# Fitting a minibinder to a DUF6876 domain-containing protein

A tryptophan on one helix is the landmark of the binding site on this DUF6876 domain-containing protein. An aspartate and a second tryptophan follow along the helix, and loops on either side each supply a phenylalanine. The binder is a helical minibinder of 94 residues. All structures and changes in binding described here are computational predictions, not experimental observations.

Target sequence: MNSAKEIKDNLNLFTGTEHYYQHPFGIMYTDGIKFLADSCACYWLIDAVASWQYDEKVKQEEFQVYKLKVNEDKSAILNIEDGNYNIIQTQEIDFTDFPLEEIQLWFTNNVLYLPSEH

Starting binder: MRKRLSKEEKEILLETQKEIGIDYLKKKGYDVEFIELIFAILESSAEEYEGVNLSSYFINMLKPFGLTDEELEKVKKEVEEEYKKVLKEKKKKQ

Co-folded model of the target and the binder:
């Protein structure tokens, strides 16, 4: 199992993508997102992003920012922002084994990316 | 505090969430094929993530599909009541 440091170091290596993967709800995601999901066991996070595309406020935003913050008690908050740092939706998570304190993801043109890949 | 669920308890909870959740999603106007896809994803996530709180995950997964906070609370209570009923009945038959 990779340590949090090893995961973070490897995430920085994704500066573009060779492949696009399709989620059943019709969004796409990159090599970096696939690596994150595999390394952190966080396909539920991709599920969440895909599900939020059905929300009226979120789906109207051409550029979306997803910020996951994990608290010391293993609860977490997923904040969804527009491209202007306004929080437009929040998802409270009672418990997660997500191994990093935080992660930021970008969604635009129907593709979920790591910021380093955009 | 979250309780660790046995395989049987997890299966009962998932089935109960599906039965009750389907009714609420139908009322929001989603077609049956899409609703089935929602629950296929829920079931897949439950199998992959031992640490996932299924009750909380289920409610959070429904939120993007237009359920109000009042509706989500009703779903949570209905699932909890039905889950306990089904679990109690299955323990009697064992």
């Amino acid at each position: 199992m990779n340590s949090a440091k090893e995961i973070k170091d490897n995430l920085n290596l994704f500066t573009g993508t060779e492949h696009y993967y399709q989620h059943p709800f019709g969004i796409m995601y990159t090599d970096g997102i696939k690596f994150l999901a595999d390394s952190c066991a966080c396909y539920w996070l991709i599920d969440a992003v895909a599900s939020w595309q059905y929300d009226e406020k979120v789906k109207q935003e051409e550029f979306q920012v997803y910020k996951l913050k994990v608290n010391e008690d293993k609860s977490a908050i997923l904040n969804i922002e527009d491209g202007n740092y306004n929080i437009i939706q929040t998802q409270e998570i009672d418990f997660t084994d997500f191994p990093l304190e935080e992660i930021q993801l970008w969604f635009t043109n129907n593709v979920l990316y790591l910021p380093s890949e955009h | 505090m979250r309780k660790r669920l046995s395989k049987e308890e997890k299966e009962i909870l998932l089935e109960t969430q599906k039965e009750i959740g389907i009714d609420y999603l139908k009322k929001k106007g989603y077609d049956v094929e899409f609703i089935e896809l929602i629950f296929a994803i829920l079931e897949s996530s439950a199998e992959e993530y031992e640490g996932v709180n299924l009750s909380s995950y289920f409610i959070n997964m429904l939120k993007p599909f237009g359920l109000t906070d009042e509706e989500l609370e009703k779903v949570k209570k209905e699932v909890e009541e039905e889950y306990k009923k089904v679990l109690k009945e299955k323990k009697k038959k064992q």

Each variant is made from, and compared with, the best design so far, called the parent sequence.

## 1. L37F/P64V/F65L

L37F/P64V/F65L is predicted to bind far worse. In the parent sequence, Leu37 on helix 2 rests against target Pro24 and Phe25, while binder loop residues Pro64 and Phe65 together cover target Phe25, Ser51, Trp52 and Tyr54. The variant cannot be placed reliably, so its contacts offer no explanation.

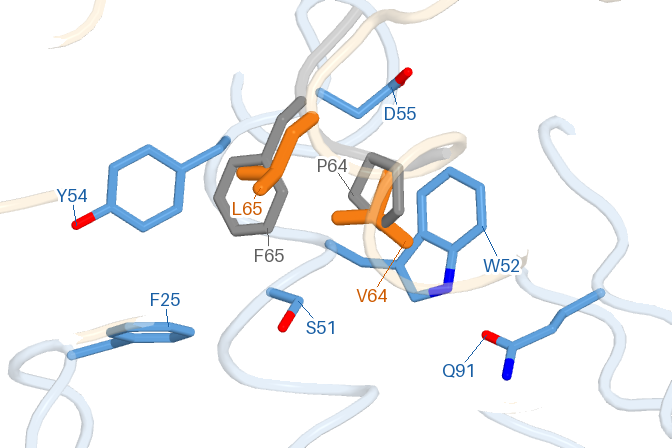
P64V/F65L, laid onto the parent's pose, with old side chains gray, new ones orange, and target residues including Phe25, Trp52 and Tyr54 blue. These views use one predicted model apiece and draw its polar contacts as dashes; the text counts only contacts that most of the models share.

## 2. N60G/K63A

With N60G/K63A, the modelled interaction gets weaker. On binder helix 3, Asn60 and Lys63 hydrogen-bond to the target backbone at Glu92 and Thr90, respectively. Glycine and alanine lack polar side chains and only graze the surface. Binder Tyr49 and Ser56 also lose hydrogen bonds, suggesting wider loosening.

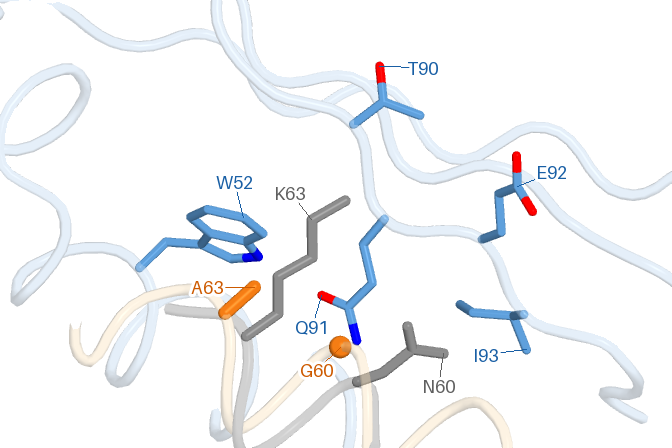
N60G/K63A beside target Trp52, Thr90, Gln91 and Glu92.

## 3. F34V/L37W

F34V/L37W is predicted to diminish binding. On binder helix 2, Phe34 lies against target Phe25 and Tyr54, which the shorter valine scarcely reaches. Tryptophan at position 37 finds only leucine's old partners, so its bulk apparently offers no compensation.

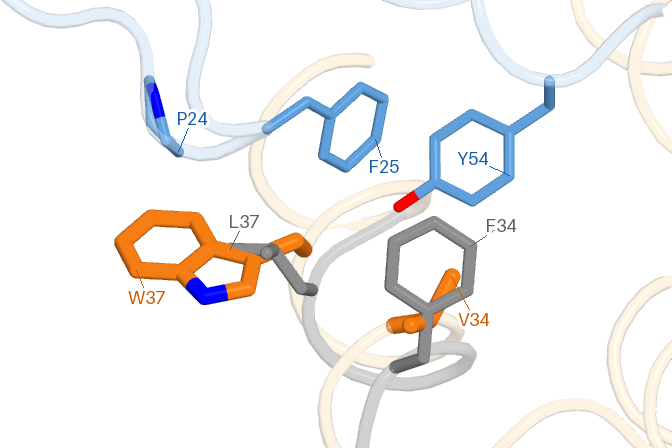
F34V/L37W near target Pro24, Phe25 and Tyr54.

## 4. I41V/S45A

The I41V/S45A variant is expected to be a stronger binder and becomes the parent sequence. On binder helix 2, valine keeps isoleucine's contacts with target Pro24, Phe25 and Asp47, while alanine gives up serine's hydrogen bond to that aspartate. Binder Asn53 gains a hydrogen bond to target Asp94, and binder Lys63 loses its backbone partner. Smaller side chains may let the helix settle more comfortably, though neither mutation is tested alone.

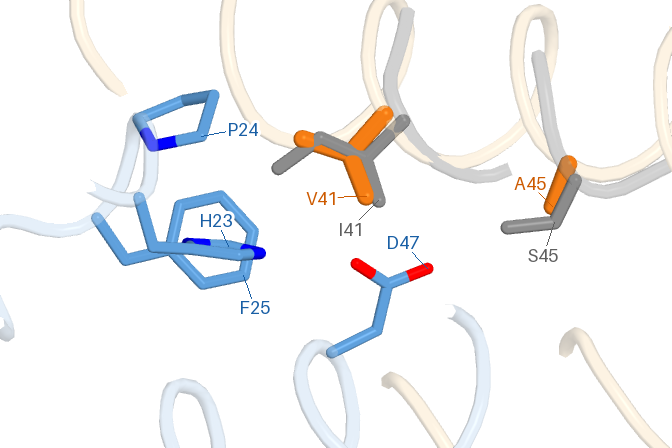
I41V/S45A facing target His23, Pro24, Phe25 and Asp47.

## 5. S56F/F65Y

S56F/F65Y is predicted to be severely damaging. Phenylalanine on binder helix 3 cannot reproduce Ser56's hydrogen bond to target Asp94. Binder Tyr65 bonds to target Ser51 but leaves target Phe25, as do binder Phe34 and Ile38. Uncovering that hydrophobic ring plausibly contributes.

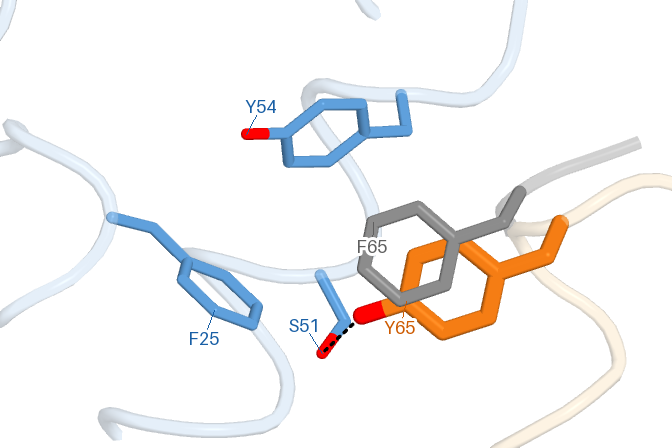
F65Y among target Phe25, Ser51 and Tyr54.

## 6. L37F/N53D

The modelled interaction weakens with L37F/N53D. Binder Phe37 retains leucine's partners, but position 53 on helix 3 trades its hydrogen bond with target Asp94 for contact with target Phe95. Repulsion between the aspartates may outweigh contacts gained elsewhere.

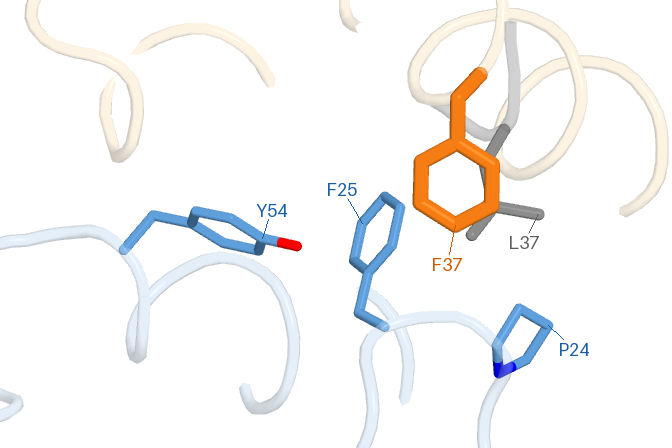
L37F with target Pro24, Phe25 and Tyr54.

## 7. L37F/N60H

L37F/N60H is predicted to bind worse. Binder Phe37 touches target Phe25 but misses Pro24. Binder His60 loses asparagine's bond to the target Glu92 backbone, instead meeting target Ile93 and bonding through its own backbone to target Gln91. The pose shifts, perhaps to accommodate the larger rings.

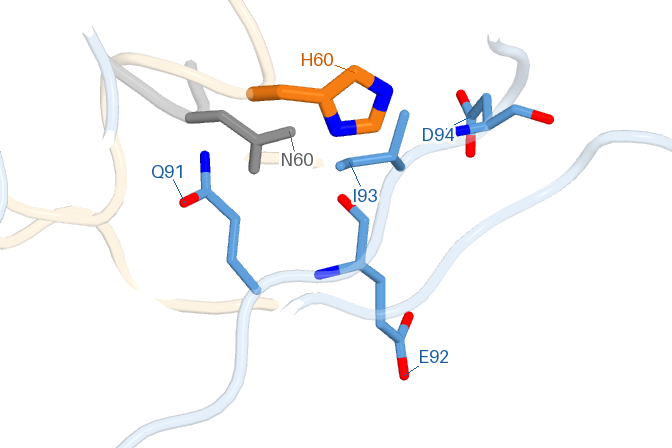
N60H alongside target Gln91, Glu92, Ile93 and Asp94.

## 8. L37Y/P64T

L37Y/P64T is expected to give a weaker binder. Binder Tyr37 only brushes target Pro24 and Phe25, whereas Thr64 keeps proline's contacts and adds hydrogen bonds to target Ser51. The polar gains apparently do not repay the loss of leucine's packing or proline's rigidity.

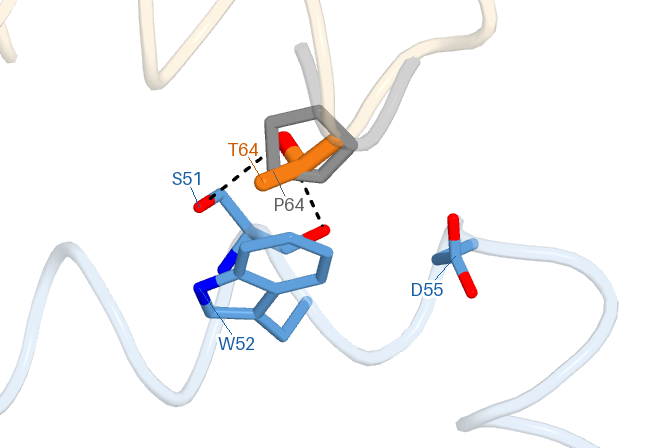
P64T next to target Ser51, Trp52 and Asp55.

## 9. V41S/F65M

V41S/F65M is predicted to be damaging. Binder Ser41 hydrogen-bonds to target Asp47 but abandons valine's packing, and binder Met65 retains only target Ser51 and Tyr54. Both positions thus release target Phe25, a likely cost.

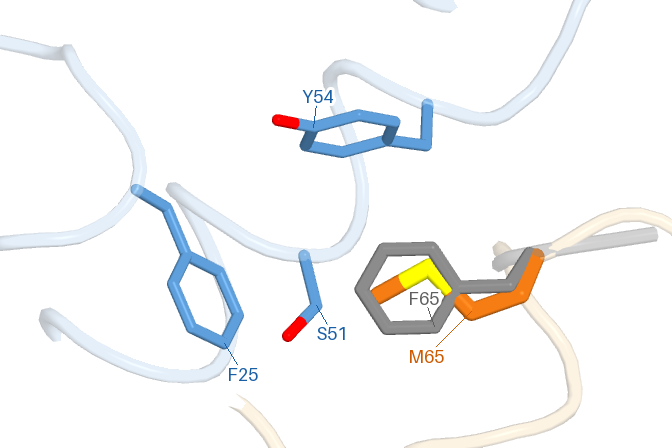
F65M with target Phe25, Ser51 and Tyr54.

## 10. I38T/P64S

I38T/P64S is predicted to diminish binding. On binder helix 2, threonine hardly reaches target Phe25, which isoleucine helps bury. Binder Ser64 adds a hydrogen bond to the target Ser51 backbone, but lost hydrophobic contact or a looser loop may matter more.

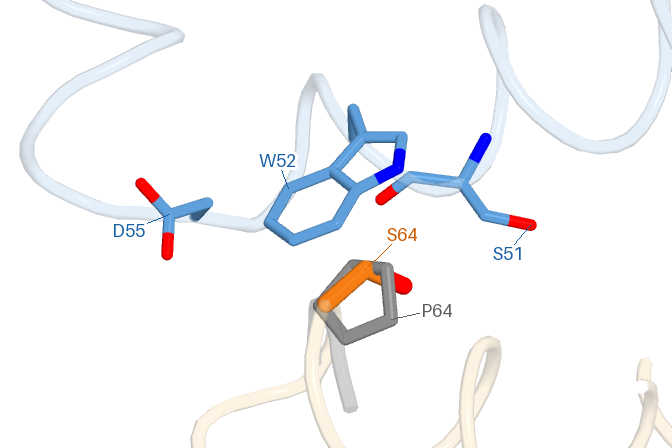
P64S near target Ser51, Trp52 and Asp55.

## 11. Y49I/N53G

With Y49I/N53G, the modelled interaction gets stronger, and both mutations join the parent sequence. Binder loop residue Ile49 stays against target Trp44 without tyrosine's hydrogen bonds to the target backbone, and Gly53 gives up the bond to target Asp94. Meanwhile, binder Arg4 replaces Arg2 against target Phe95 and forms a salt bridge with target Asp97, despite approaching the target's like-charged Lys74. This rearrangement may more than repay the lost hydrogen bonds.

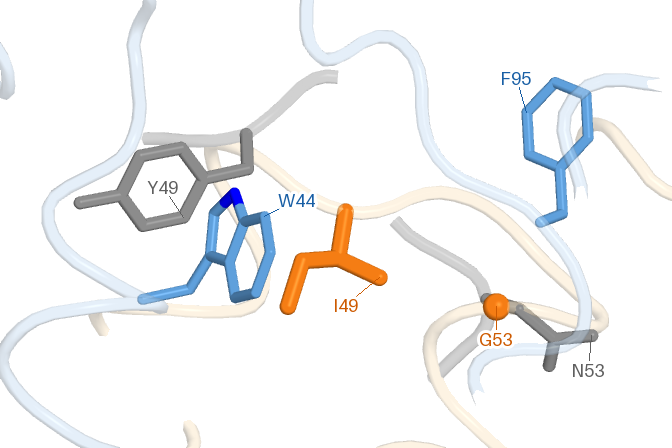
Y49I/N53G beside target Trp44 and Phe95, with the old binder laid onto the new pose.

## 12. E48V/P64Y

E48V/P64Y is expected to be a far weaker binder. In the parent sequence, Glu48 on helix 2 hydrogen-bonds to the backbone of target Cys42, Tyr43 and Trp44, which valine's side chain cannot do. Tyrosine might also crowd proline's place against target Ser51 and Trp52. No dependable pose emerges to test either idea.

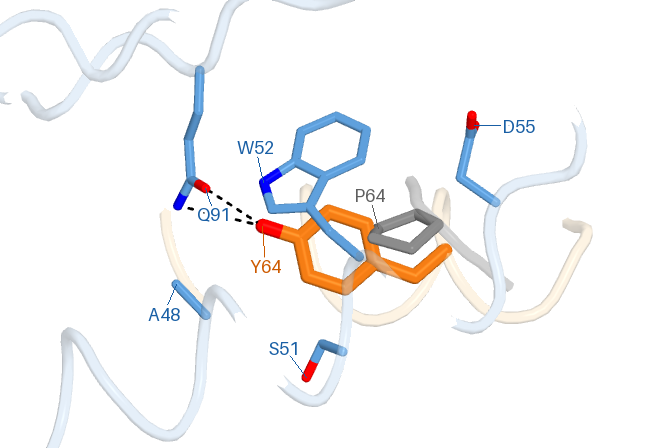
P64Y with target Ser51, Trp52 and Asp55.

## 13. T16V/I49F/D69E

T16V/I49F/D69E is predicted to bind worse. Binder Phe49 meets target Trp44, as isoleucine does, and positions 16 and 69, on helices 1 and 4, make no persistent target contact before or after. The contacts leave this result unexplained.

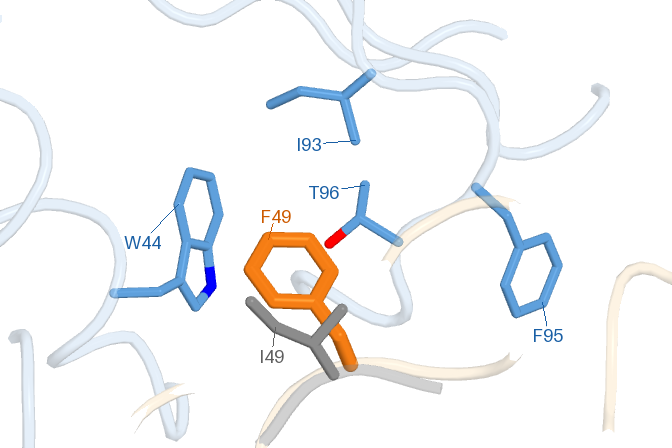
I49F near target Trp44, Ile93, Phe95 and Thr96.

## 14. G53L/S56T

G53L/S56T makes the modelled interaction much weaker. On binder helix 3, leucine adds packing against target Asp94 and Phe95, while threonine bonds to Asp94's side chain where serine bonds to its backbone. Binder Arg4 loses its Phe95 contact and its salt bridge, so the added bulk may displace a more valuable interaction.

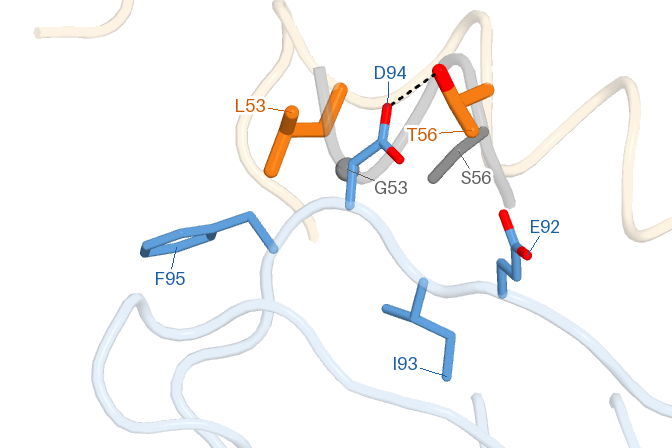
G53L/S56T along target Glu92, Ile93, Asp94 and Phe95.

## 15. E50P/Y57F/M61F

E50P/Y57F/M61F is predicted to boost binding and becomes the parent sequence. Binder Pro50 keeps glutamate's contact with target Phe95 and may stiffen its loop. On binder helix 3, Phe57 stays against target Trp44 without tyrosine's hydrogen bond, while Phe61 extends methionine's contact with target Phe25 to include Ser51. Fuller hydrophobic packing is a plausible cause, but the individual contributions cannot be separated.

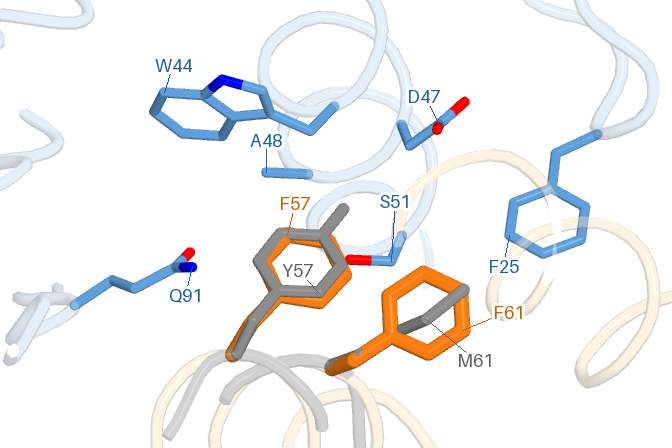
Y57F/M61F facing target Phe25, Trp44, Asp47 and Ser51.

## 16. E48Q/K91E

E48Q/K91E is predicted to be tolerated, with binding about unchanged. Binder Gln48 loses the bond to target Trp44 but keeps those to the backbone of Cys42 and Tyr43, which apparently suffice. Binder position 91, on helix 4, makes no lasting target contact in either form.

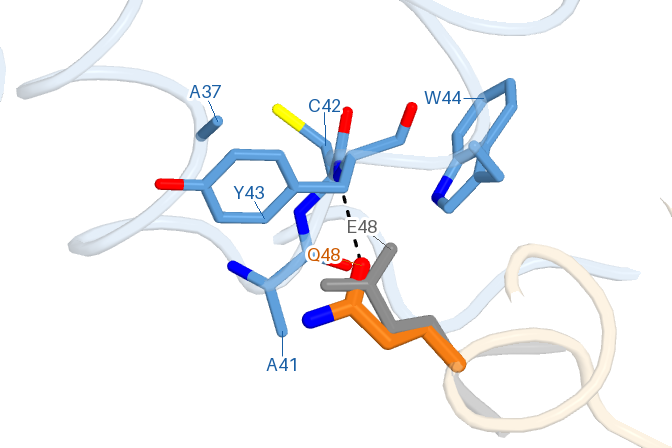
E48Q beside target Ala41, Cys42, Tyr43 and Trp44.

## 17. V41M/K63H

V41M/K63H is predicted to diminish binding sharply. Binder His63 preserves lysine's contact with target Trp52, but Met41 loses valine's contacts with target His23 and Pro24. Binder Ile38 also leaves target Phe25, suggesting that the longer methionine may unseat helix 2.

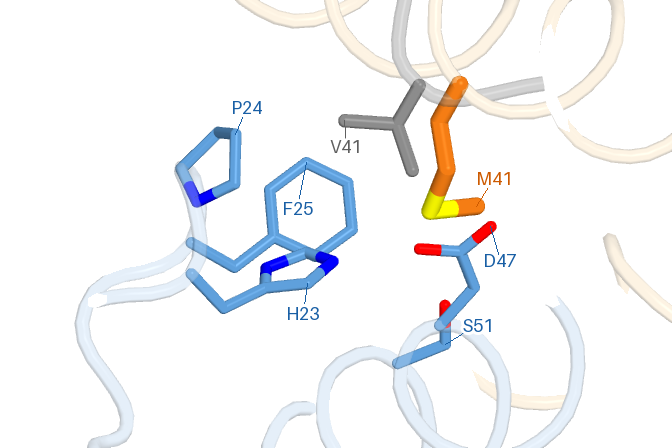
V41M among target His23, Pro24, Phe25 and Asp47.

## 18. R4K/F57R

R4K/F57R is predicted to bind far worse. Lysine keeps the charge in the binder's N-terminal loop but does not hold arginine's contacts with target Phe95 and Asp97. Binder Arg57 still touches target Trp44, although binder Ile49 no longer does. A charged group probably suits this hydrophobic cluster poorly.

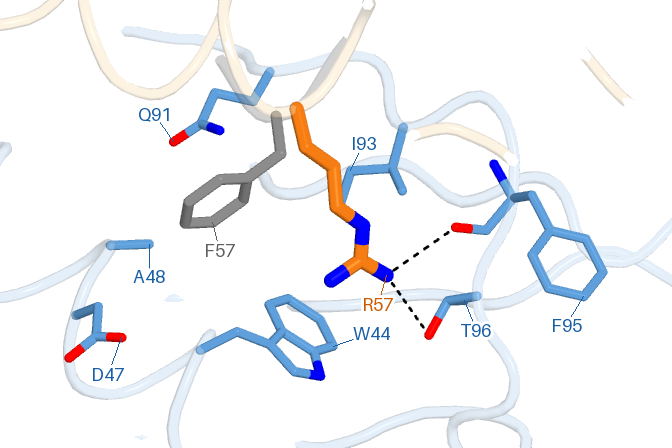
F57R near target Trp44, Asp47, Ile93 and Phe95.

## 19. F34M/E48Q

With F34M/E48Q, the modelled interaction stays about the same, and the parent sequence is retained. Binder Met34 takes over phenylalanine's contact with target Tyr54, suggesting that a ring is dispensable here. Binder Gln48 again bonds to the backbone of target Cys42 and Tyr43.

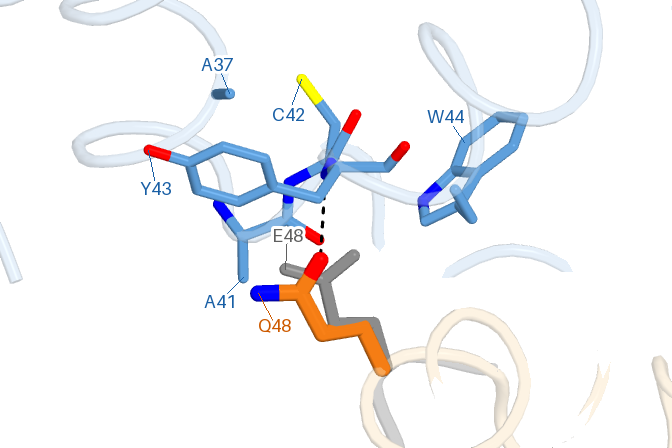
E48Q with target Ala41, Cys42, Tyr43 and Trp44.

## The final design

Variant 15 is the best overall. It carries I41V/S45A/Y49I/E50P/N53G/Y57F/M61F and is predicted to bind far better than the starting design, with a confidently modelled interface.

Final binder: MRKRLSKEEKEILLETQKEIGIDYLKKKGYDVEFIELIFAVLESAAEEIPGVGLSSFFINFLKPFGLTDEELEKVKKEVEEEYKKVLKEKKKKQ

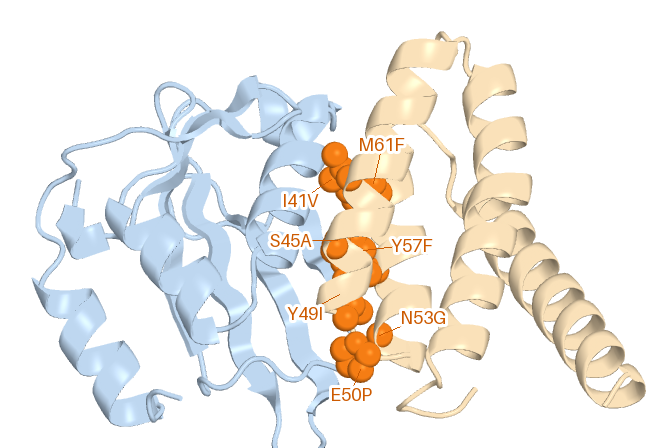
The final complex, with the target pale blue, the binder pale orange and side chains that differ from the start as orange spheres.

## What this target wants from a binder

The predictions favor close hydrophobic packing around the target's aromatic residues, although preferences at single positions are inferred from combined mutations. Target Phe25 is best covered by the binder's aliphatic Leu37, Ile38 and Val41 and aromatic Phe61 and Phe65. Target Trp44 suits a small residue at binder position 45, isoleucine at 49 and phenylalanine at 57. Binder Pro64 fits against target Ser51 and Trp52.

Around this core, the predictions favor polar anchors on the binder: glutamate or glutamine at 48, Ser56 and Asn60 for the target backbone, and Arg4 for target Phe95 and Asp97, with glycine at 53 perhaps leaving it room. They disfavor aromatic residues at binder position 37, long or polar side chains at 41, bulk at 53 and 56, charge at 57, and replacement of Pro64 or Phe65. They also argue against adding a hydrogen bond at the price of uncovering target Phe25.